Biochemist: A methionine at the very start of the target chain shares a binding site with the chain's other end. The target is a DUF167 domain-containing protein from the Patescibacteria group, and the binder is a nanobody, numbered sequentially.

Target: MYLKILVTPHAKKETLKEIGNNRLQISVKERAERNMANSRVRELVSEHLKVPLTGVRIISGHQNPSKMISVADKYLG

Starting nanobody: QLQLVESGGGLVQAGGSMRLSCAASRNILDYGVGWHRQAPGKQRELVAKIIHSITAYADSVKGRFTISRDNTKNTVYLQMNSLKVEDTAVYYCAAYSAEKDRTYWGQGTQVTVSS

Modelled complex:
């Protein structure tokens, strides 16, 4: 299953909002530096969907605020 | 224990519409829920899935089927429009629990599309 996400790094507060059409809007405290913000985004998606972190992958847009995430089908019914 | 009960299946003519229901015995808001189908002599295949407001569909049903949920009734729906004879199958509801690392299945509901 694929999600499109829009990430705001270096925010004062963490947020995650479903905004329709399989899109998430996510704010993280981590800076835009490649692995820090991306790792926290994966954690927030994992916690929100109640799926293991290993089932949540960034598949495109690693260096872009607009990212594509895959969620492994075996964790979704 | 989570129990799932499908309903709404039956006989319908090609081009018609039908809505399936999957009623859960408890709150399933945090569960990924999928509709699967098995035609005679074929393997079970995913049709549609939903978690929260996020959805995905098999290519064969995209644009014709819509998955939705009613959180107040612990129920997931499959709206099937523009039905084809090839949609004839037993339709199963499934829910995945990450906590239990287990998938719960309903007993299925028959959908028969006649031409």
């Amino acid at each position: 299953m694929y999600l499109k996400i829009l990430v705001t790094p270096h925010a004062k507060k963490e947020t995650l909002k479903e905004i329709g059409n399989n899109r998430l809007q996510i704010s993280v405290k981590e800076r835009a530096e490649r692995n820090m913000a991306n790792s926290r985004v994966r954690e927030l998606v994992s916690e929100h969907l109640k799926v293991p972190l290993t089932g949540v992958r960034i598949i495109s847009g690693h260096q872009n605020p607009s990212k594509m995430i895959s969620v492994a089908d075996k964790y979704l019914g | 224990q989570l129990q799932l009960v499908e309903s709404g299946g039956g006989l319908v003519q090609a081009g018609g519409s039908m809505r399936l229901s999957c009623a859960a015995s408890r709150n399933i808001l945090d569960y990924g829920v999928g509709w699967h189908r098995q035609a005679p002599g074929k393997q079970r295949e995913l049709v549609a899935k939903i978690i929260h407001s996020i959805t995905a569909y098999a290519d064969s049903v995209k644009g014709r089927f819509t998955i939705s949920r009613d959180n107040t009734k612990n129920t997931v729906y499959l709206q099937m429009n523009s039905l084809k004879v090839e949609d004839t199958a037993v339709y199963y509801c499934a829910a995945y629990s990450a906590e239990k690392d287990r998938t719960y299945w309903g007993q299925g509901t028959q959908v028969t599309v006649s031409s």

Structural biologist: All the structures and outcomes here are computed rather than measured, so real binding may differ.

Biochemist: What does T55L/T103Y do to the nanobody?

Structural biologist: In CDR2, the T55 backbone hydrogen-bonds to target N22, while T103 in CDR3 has no steady partner. The pair is predicted to strengthen binding and is kept. L55 retains that bond, and Y103 lies against target K74 and G77, bonding to their backbones, which plausibly explains the gain.

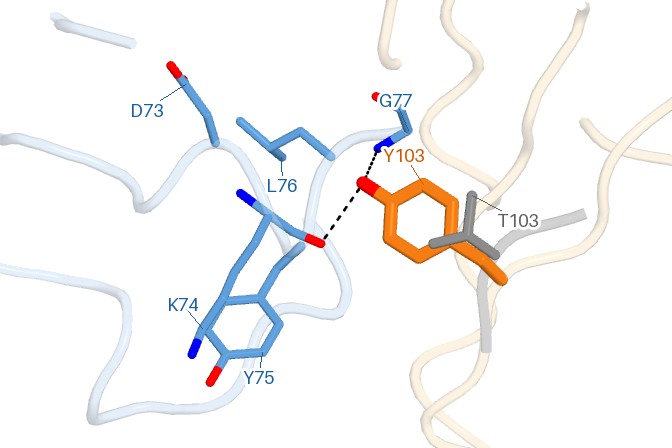
T103Y beside target K74 and G77, with the old side chain gray, the new one orange and target residues blue. These views use one predicted model apiece and draw its polar contacts as dashes; a bond that most other predictions lack is treated as absent in the text.

Biochemist: And adding K49R/I51F/Y96I?

Structural biologist: In CDR2, K49 forms a salt bridge with target D73, and I51 touches target L49 and L76. Y96 in CDR3 meets target Y75. This variant scores below the best design so far. R49 keeps the bridge and I96 adds target L76, but F51 loses that leucine, perhaps because a ring fits poorly.

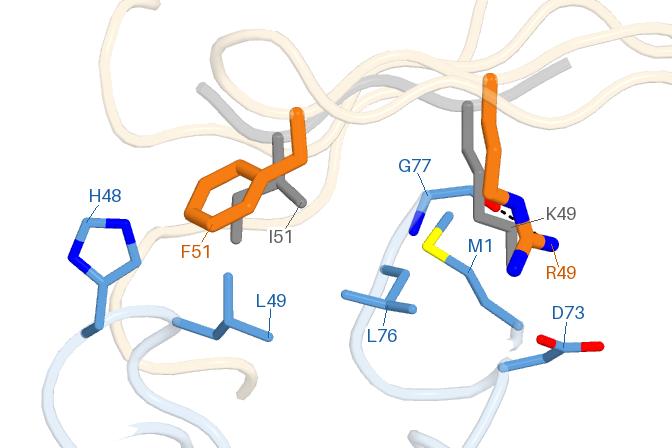
K49R/I51F with target L49, D73 and L76.

Biochemist: What about I54F alone?

Structural biologist: I54 in CDR2 rests against target M1, L3, E18 and N22. Phenylalanine is predicted to strengthen binding and carries forward. It also reaches target L24 and L49, so the ring probably fills this largely hydrophobic pocket more completely.

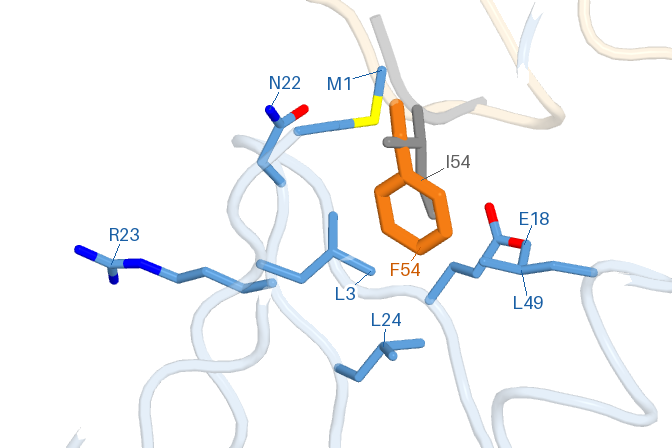
I54F among target M1, L3, L24 and L49.

Biochemist: How does L29K fare?

Structural biologist: L29 in CDR1 makes no steady contact. The variant scores level with the best design so far and is set aside. Lysine finds no partner either.

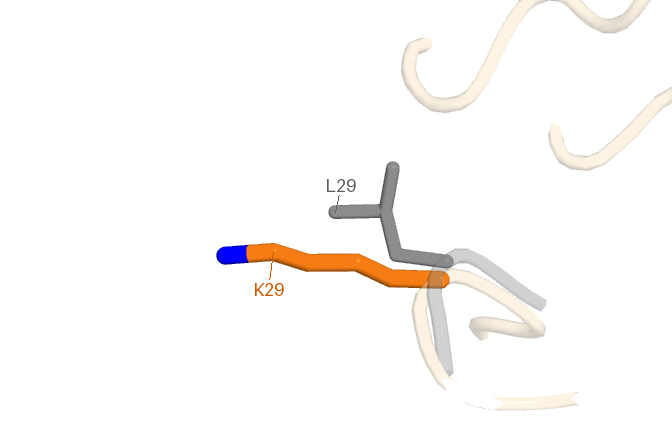
L29K, with no target residue near enough to draw.

Biochemist: And I51F/A98E/Y103F?

Structural biologist: I51 touches target M1, L49 and L76, A98 in CDR3 grazes target K50, and Y103 bonds to target K74's backbone. Predicted binding weakens greatly. F51 trades target M1 for V51, E98 meets target P52, and F103 lacks the hydroxyl for that bond. Any of them could contribute.

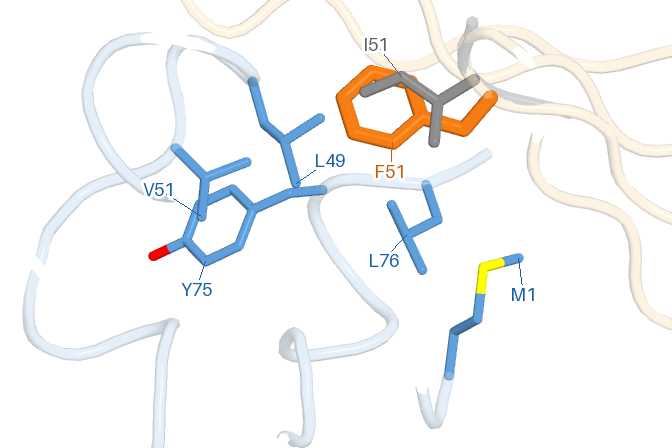
I51F with target M1, L49, V51 and L76.

Biochemist: What happens with I51T/S53P?

Structural biologist: I51 occupies that hydrophobic patch, while S53 bonds to target E18 through both backbone and side chain. The variant scores far below the best design so far and cannot be placed reliably. Proline has neither an amide hydrogen nor a hydroxyl, and threonine is less hydrophobic, so both anchors may suffer.

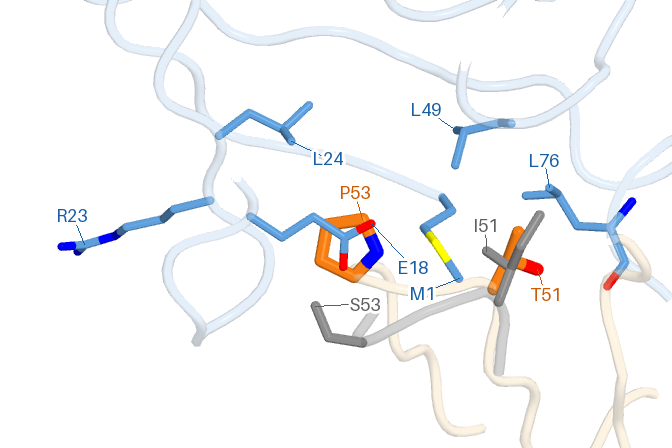
I51T/S53P laid onto the earlier design's pose, near target M1, E18 and L49.

Biochemist: And L29K/L55T/A56D?

Structural biologist: L29 has no partner, the L55 backbone bonds to target N22, and A56 in CDR2 brushes target M1. This combination scores above the best design so far and replaces it. K29 stays free, T55 keeps the bond, and D56 settles against that methionine. D56 is a plausible cause, though no variant isolates it.

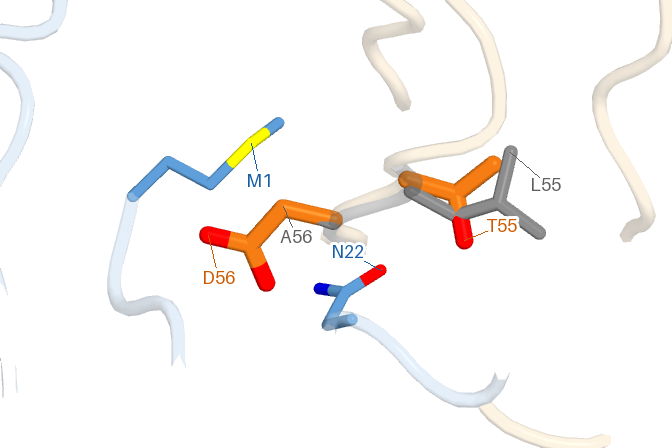
L55T/A56D beside target M1 and N22.

Biochemist: From there, E99S/Y103L?

Structural biologist: E99 in CDR3 has no steady contact, and Y103 holds target K74 and G77. The pair is predicted to weaken binding. S99 remains free, while L103 shifts to target Y75. Losing the tyrosine's hydrogen bond may matter, as may losing binder K49's salt bridge and binder V33's backbone bond to target L76.

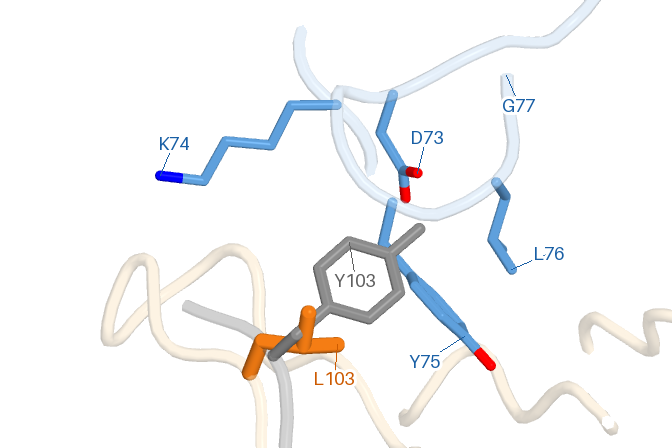
Y103L with target K74, Y75 and G77.

Biochemist: What does F54W do?

Structural biologist: F54 sits in the pocket lined by target M1, L3, L24 and L49. Tryptophan is predicted to weaken binding sharply. It leaves target M1 and L49 and bonds to target G20's backbone, suggesting that it is too large to sit the same way.

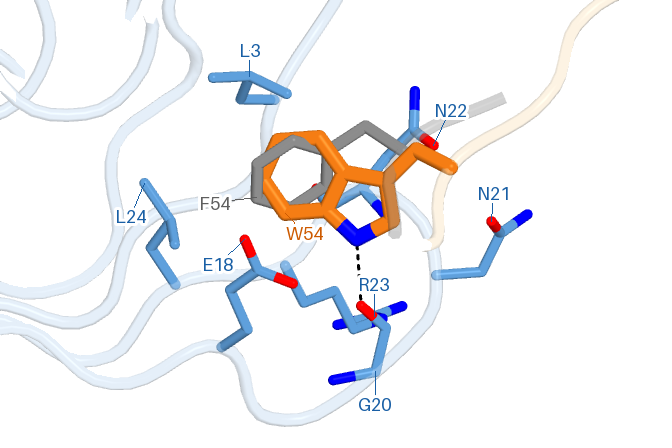
F54W among target L3, G20, N21 and L24.

Biochemist: How about G32R/K49R/Y96F?

Structural biologist: G32 in CDR1 skims target L76 and G77, K49 pairs with target D73, and Y96 touches target Y75. The result scores far below the best design so far. R32 gains bonds to the target backbone, R49 keeps the bridge, and F96 moves to target G77, but binder D30, V33 and I51 lose contacts. Bulk at position 32 may displace its neighbors.

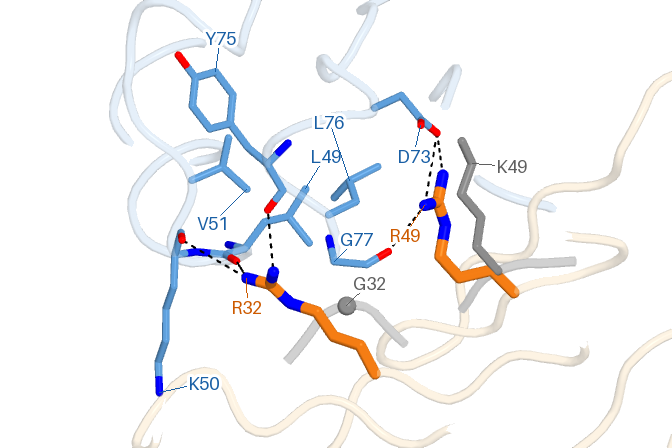
G32R/K49R with target L49, K50, D73 and Y75.

Biochemist: And G32T/G34L/A98D?

Structural biologist: Both CDR1 glycines lightly touch target L76 and G77, and A98 grazes target K50. Predicted binding is far weaker, with no trustworthy arrangement of the complex. The glycines may leave necessary room for the target's tail.

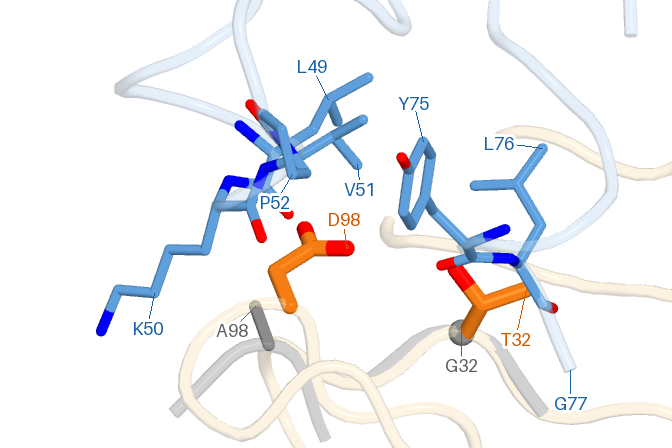
G32T/A98D laid onto the earlier design's pose, near target K50, L76 and G77.

Biochemist: What about T55M?

Structural biologist: T55 bonds to target N22. Predicted binding is essentially unchanged, so threonine stays. Methionine makes the same backbone bond, which presumably depends little on the side chain.

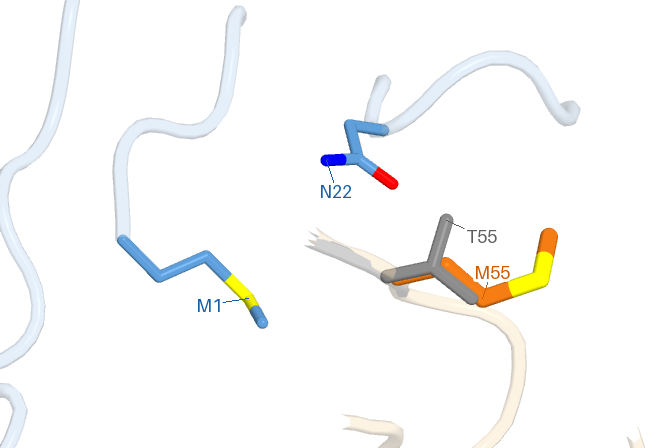
T55M beside target M1 and N22.

Biochemist: And Y103Q?

Structural biologist: Y103 lies against target K74 and G77, bonding to the lysine's backbone. The variant scores about the same, and tyrosine stays. Glutamine keeps only the glycine contact, so that hydrogen bond appears dispensable.

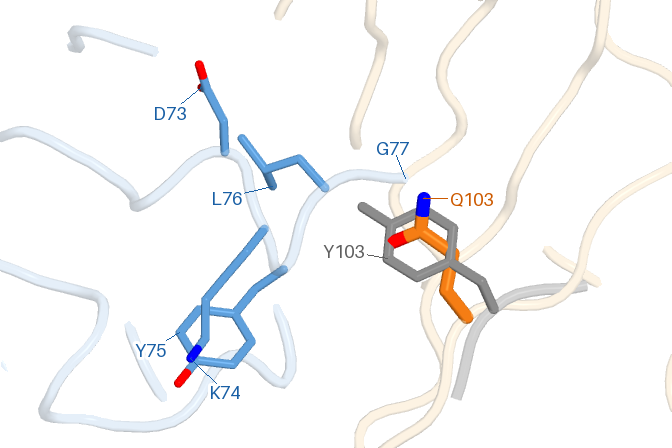
Y103Q with target K74 and G77.

Biochemist: What does I51E do?

Structural biologist: I51 nestles among target M1, L49 and L76. Glutamate is predicted to weaken binding severely. Only target L76 remains in contact, and binder V33 and H52 lose hydrogen bonds. Burying a charge among hydrophobic side chains is probably costly.

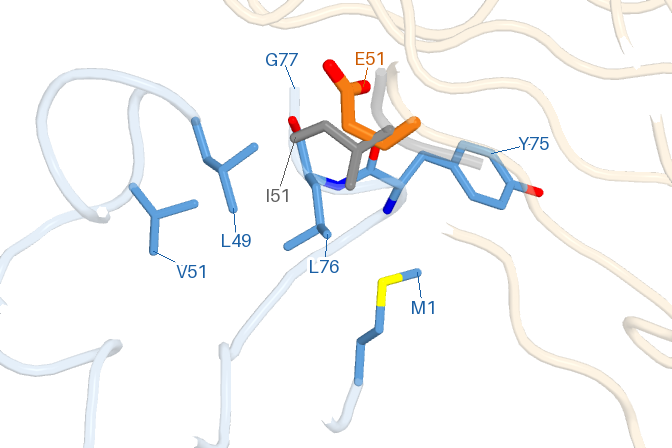
I51E among target M1, L49 and L76.

Biochemist: And H52V?

Structural biologist: H52 in CDR2 hydrogen-bonds to target E18 and H48 and touches target L49. Valine scores below the best design so far. It keeps only the leucine contact, and binder S53 loses its backbone bond, suggesting that this polar network matters.

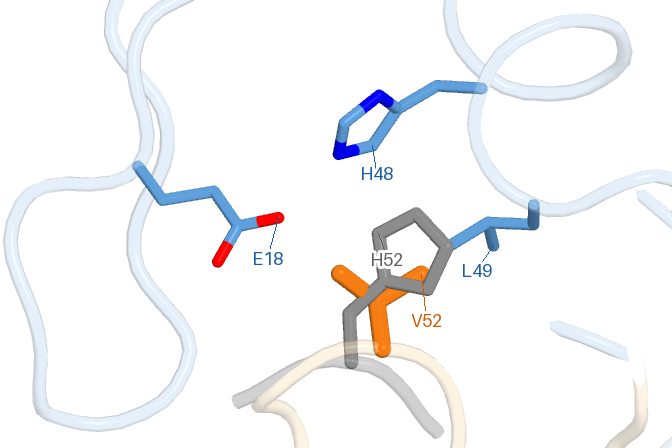
H52V with target E18, H48 and L49.

Biochemist: How does I50V/Y103L fare?

Structural biologist: I50 in CDR2 just reaches target L76, and Y103 holds target K74 and G77. The pair is predicted to weaken binding greatly. V50 has no steady contact, L103 moves to target Y75, and binder V33's backbone bond and K49's salt bridge disappear. The target's tail may be sitting differently.

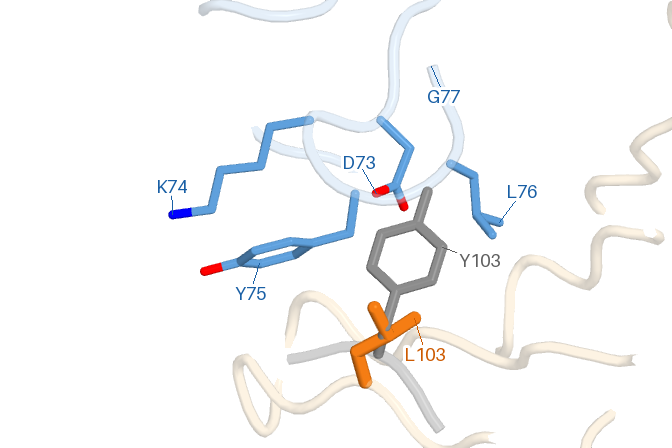
Y103L beside target D73, Y75 and L76.

Biochemist: And H52S/Y96F/Y103L?

Structural biologist: H52 links target E18 and H48, while both tyrosines contact the tail. This scores below the best design so far. S52 bonds only to target E18, F96 spreads across target D73, Y75 and L76, and L103 meets target Y75. The extra packing apparently cannot offset the losses.

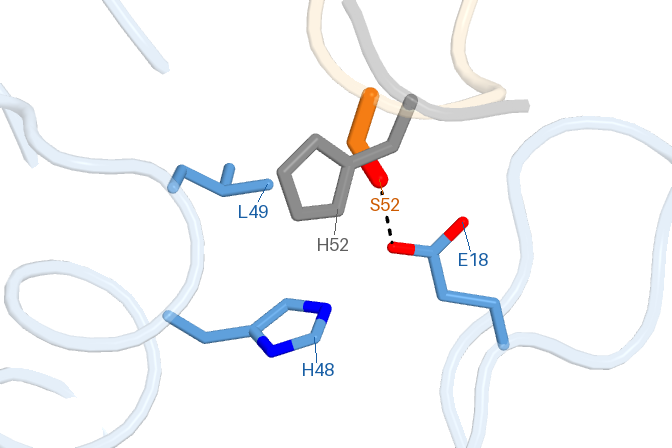
H52S with target E18, H48 and L49.

Biochemist: What about H52Y/F54R/A95Y?

Structural biologist: H52 links that same pair, F54 fills the pocket, and A95 in CDR3 brushes target G77. Predicted binding weakens markedly. Y52 still bonds to target H48, and Y95 adds little. R54 forms a salt bridge with target E18 but abandons target L24 and L49, probably a poor exchange.

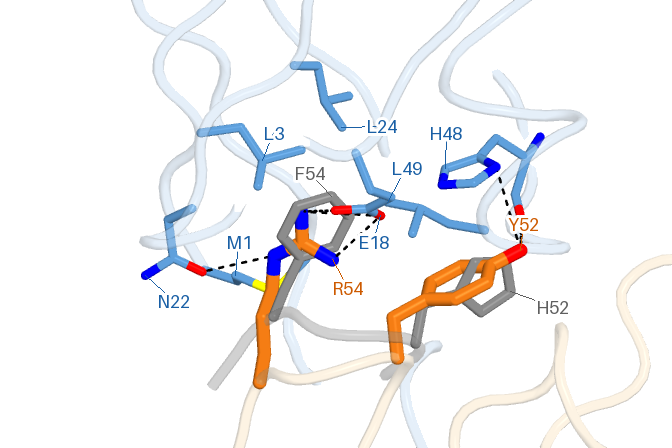
H52Y/F54R among target E18, L24, H48 and L49.

Biochemist: And T55H?

Structural biologist: T55 offers its backbone to target N22. Histidine leaves predicted binding about the same and is not adopted. The bond persists, again suggesting a tolerant position.

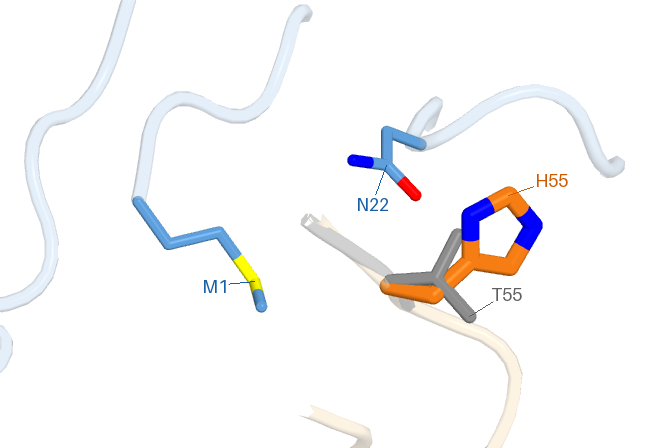
T55H beside target M1 and N22.

Biochemist: Which design is best overall?

Structural biologist: The one carrying L29K/I54F/A56D/T103Y, which scores far above the start and has a confidently predicted interface.

Final nanobody: QLQLVESGGGLVQAGGSMRLSCAASRNIKDYGVGWHRQAPGKQRELVAKIIHSFTDYADSVKGRFTISRDNTKNTVYLQMNSLKVEDTAVYYCAAYSAEKDRYYWGQGTQVTVSS

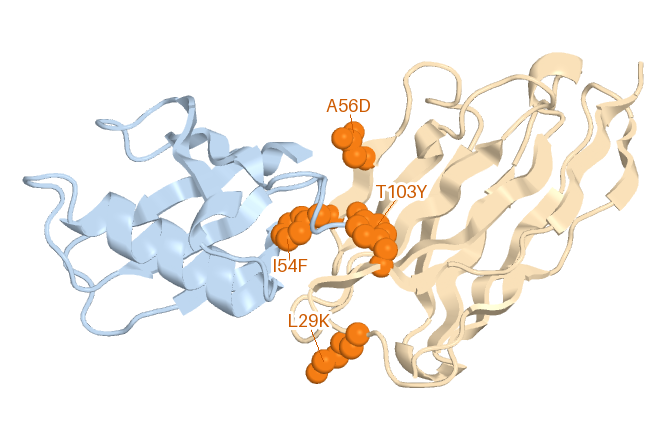
The final complex, with the target pale blue, the binder pale orange and side chains that differ from the start as orange spheres.

Biochemist: So what does this target want from a binder?

Structural biologist: The predictions favor a hydrophobic center in CDR2, with isoleucine at 51 against target M1, L49 and L76, and phenylalanine at 54 reaching target L3 and L24. Around it they favor hydrogen bonds from H52 and S53 to target E18, and a positive charge at 49 facing target D73. Binder V33, H36, Y96 and Y103 hold the target's tail, with glutamine also accepted at 103. Positions 29 and 55 appear tolerant.

They disfavor glutamate at 51, valine at 52 and tryptophan at 54. On the evidence of combined substitutions only, they also argue against phenylalanine at 51, proline at 53, arginine at 54, leucine at 103 and larger residues replacing the glycines at 32 and 34.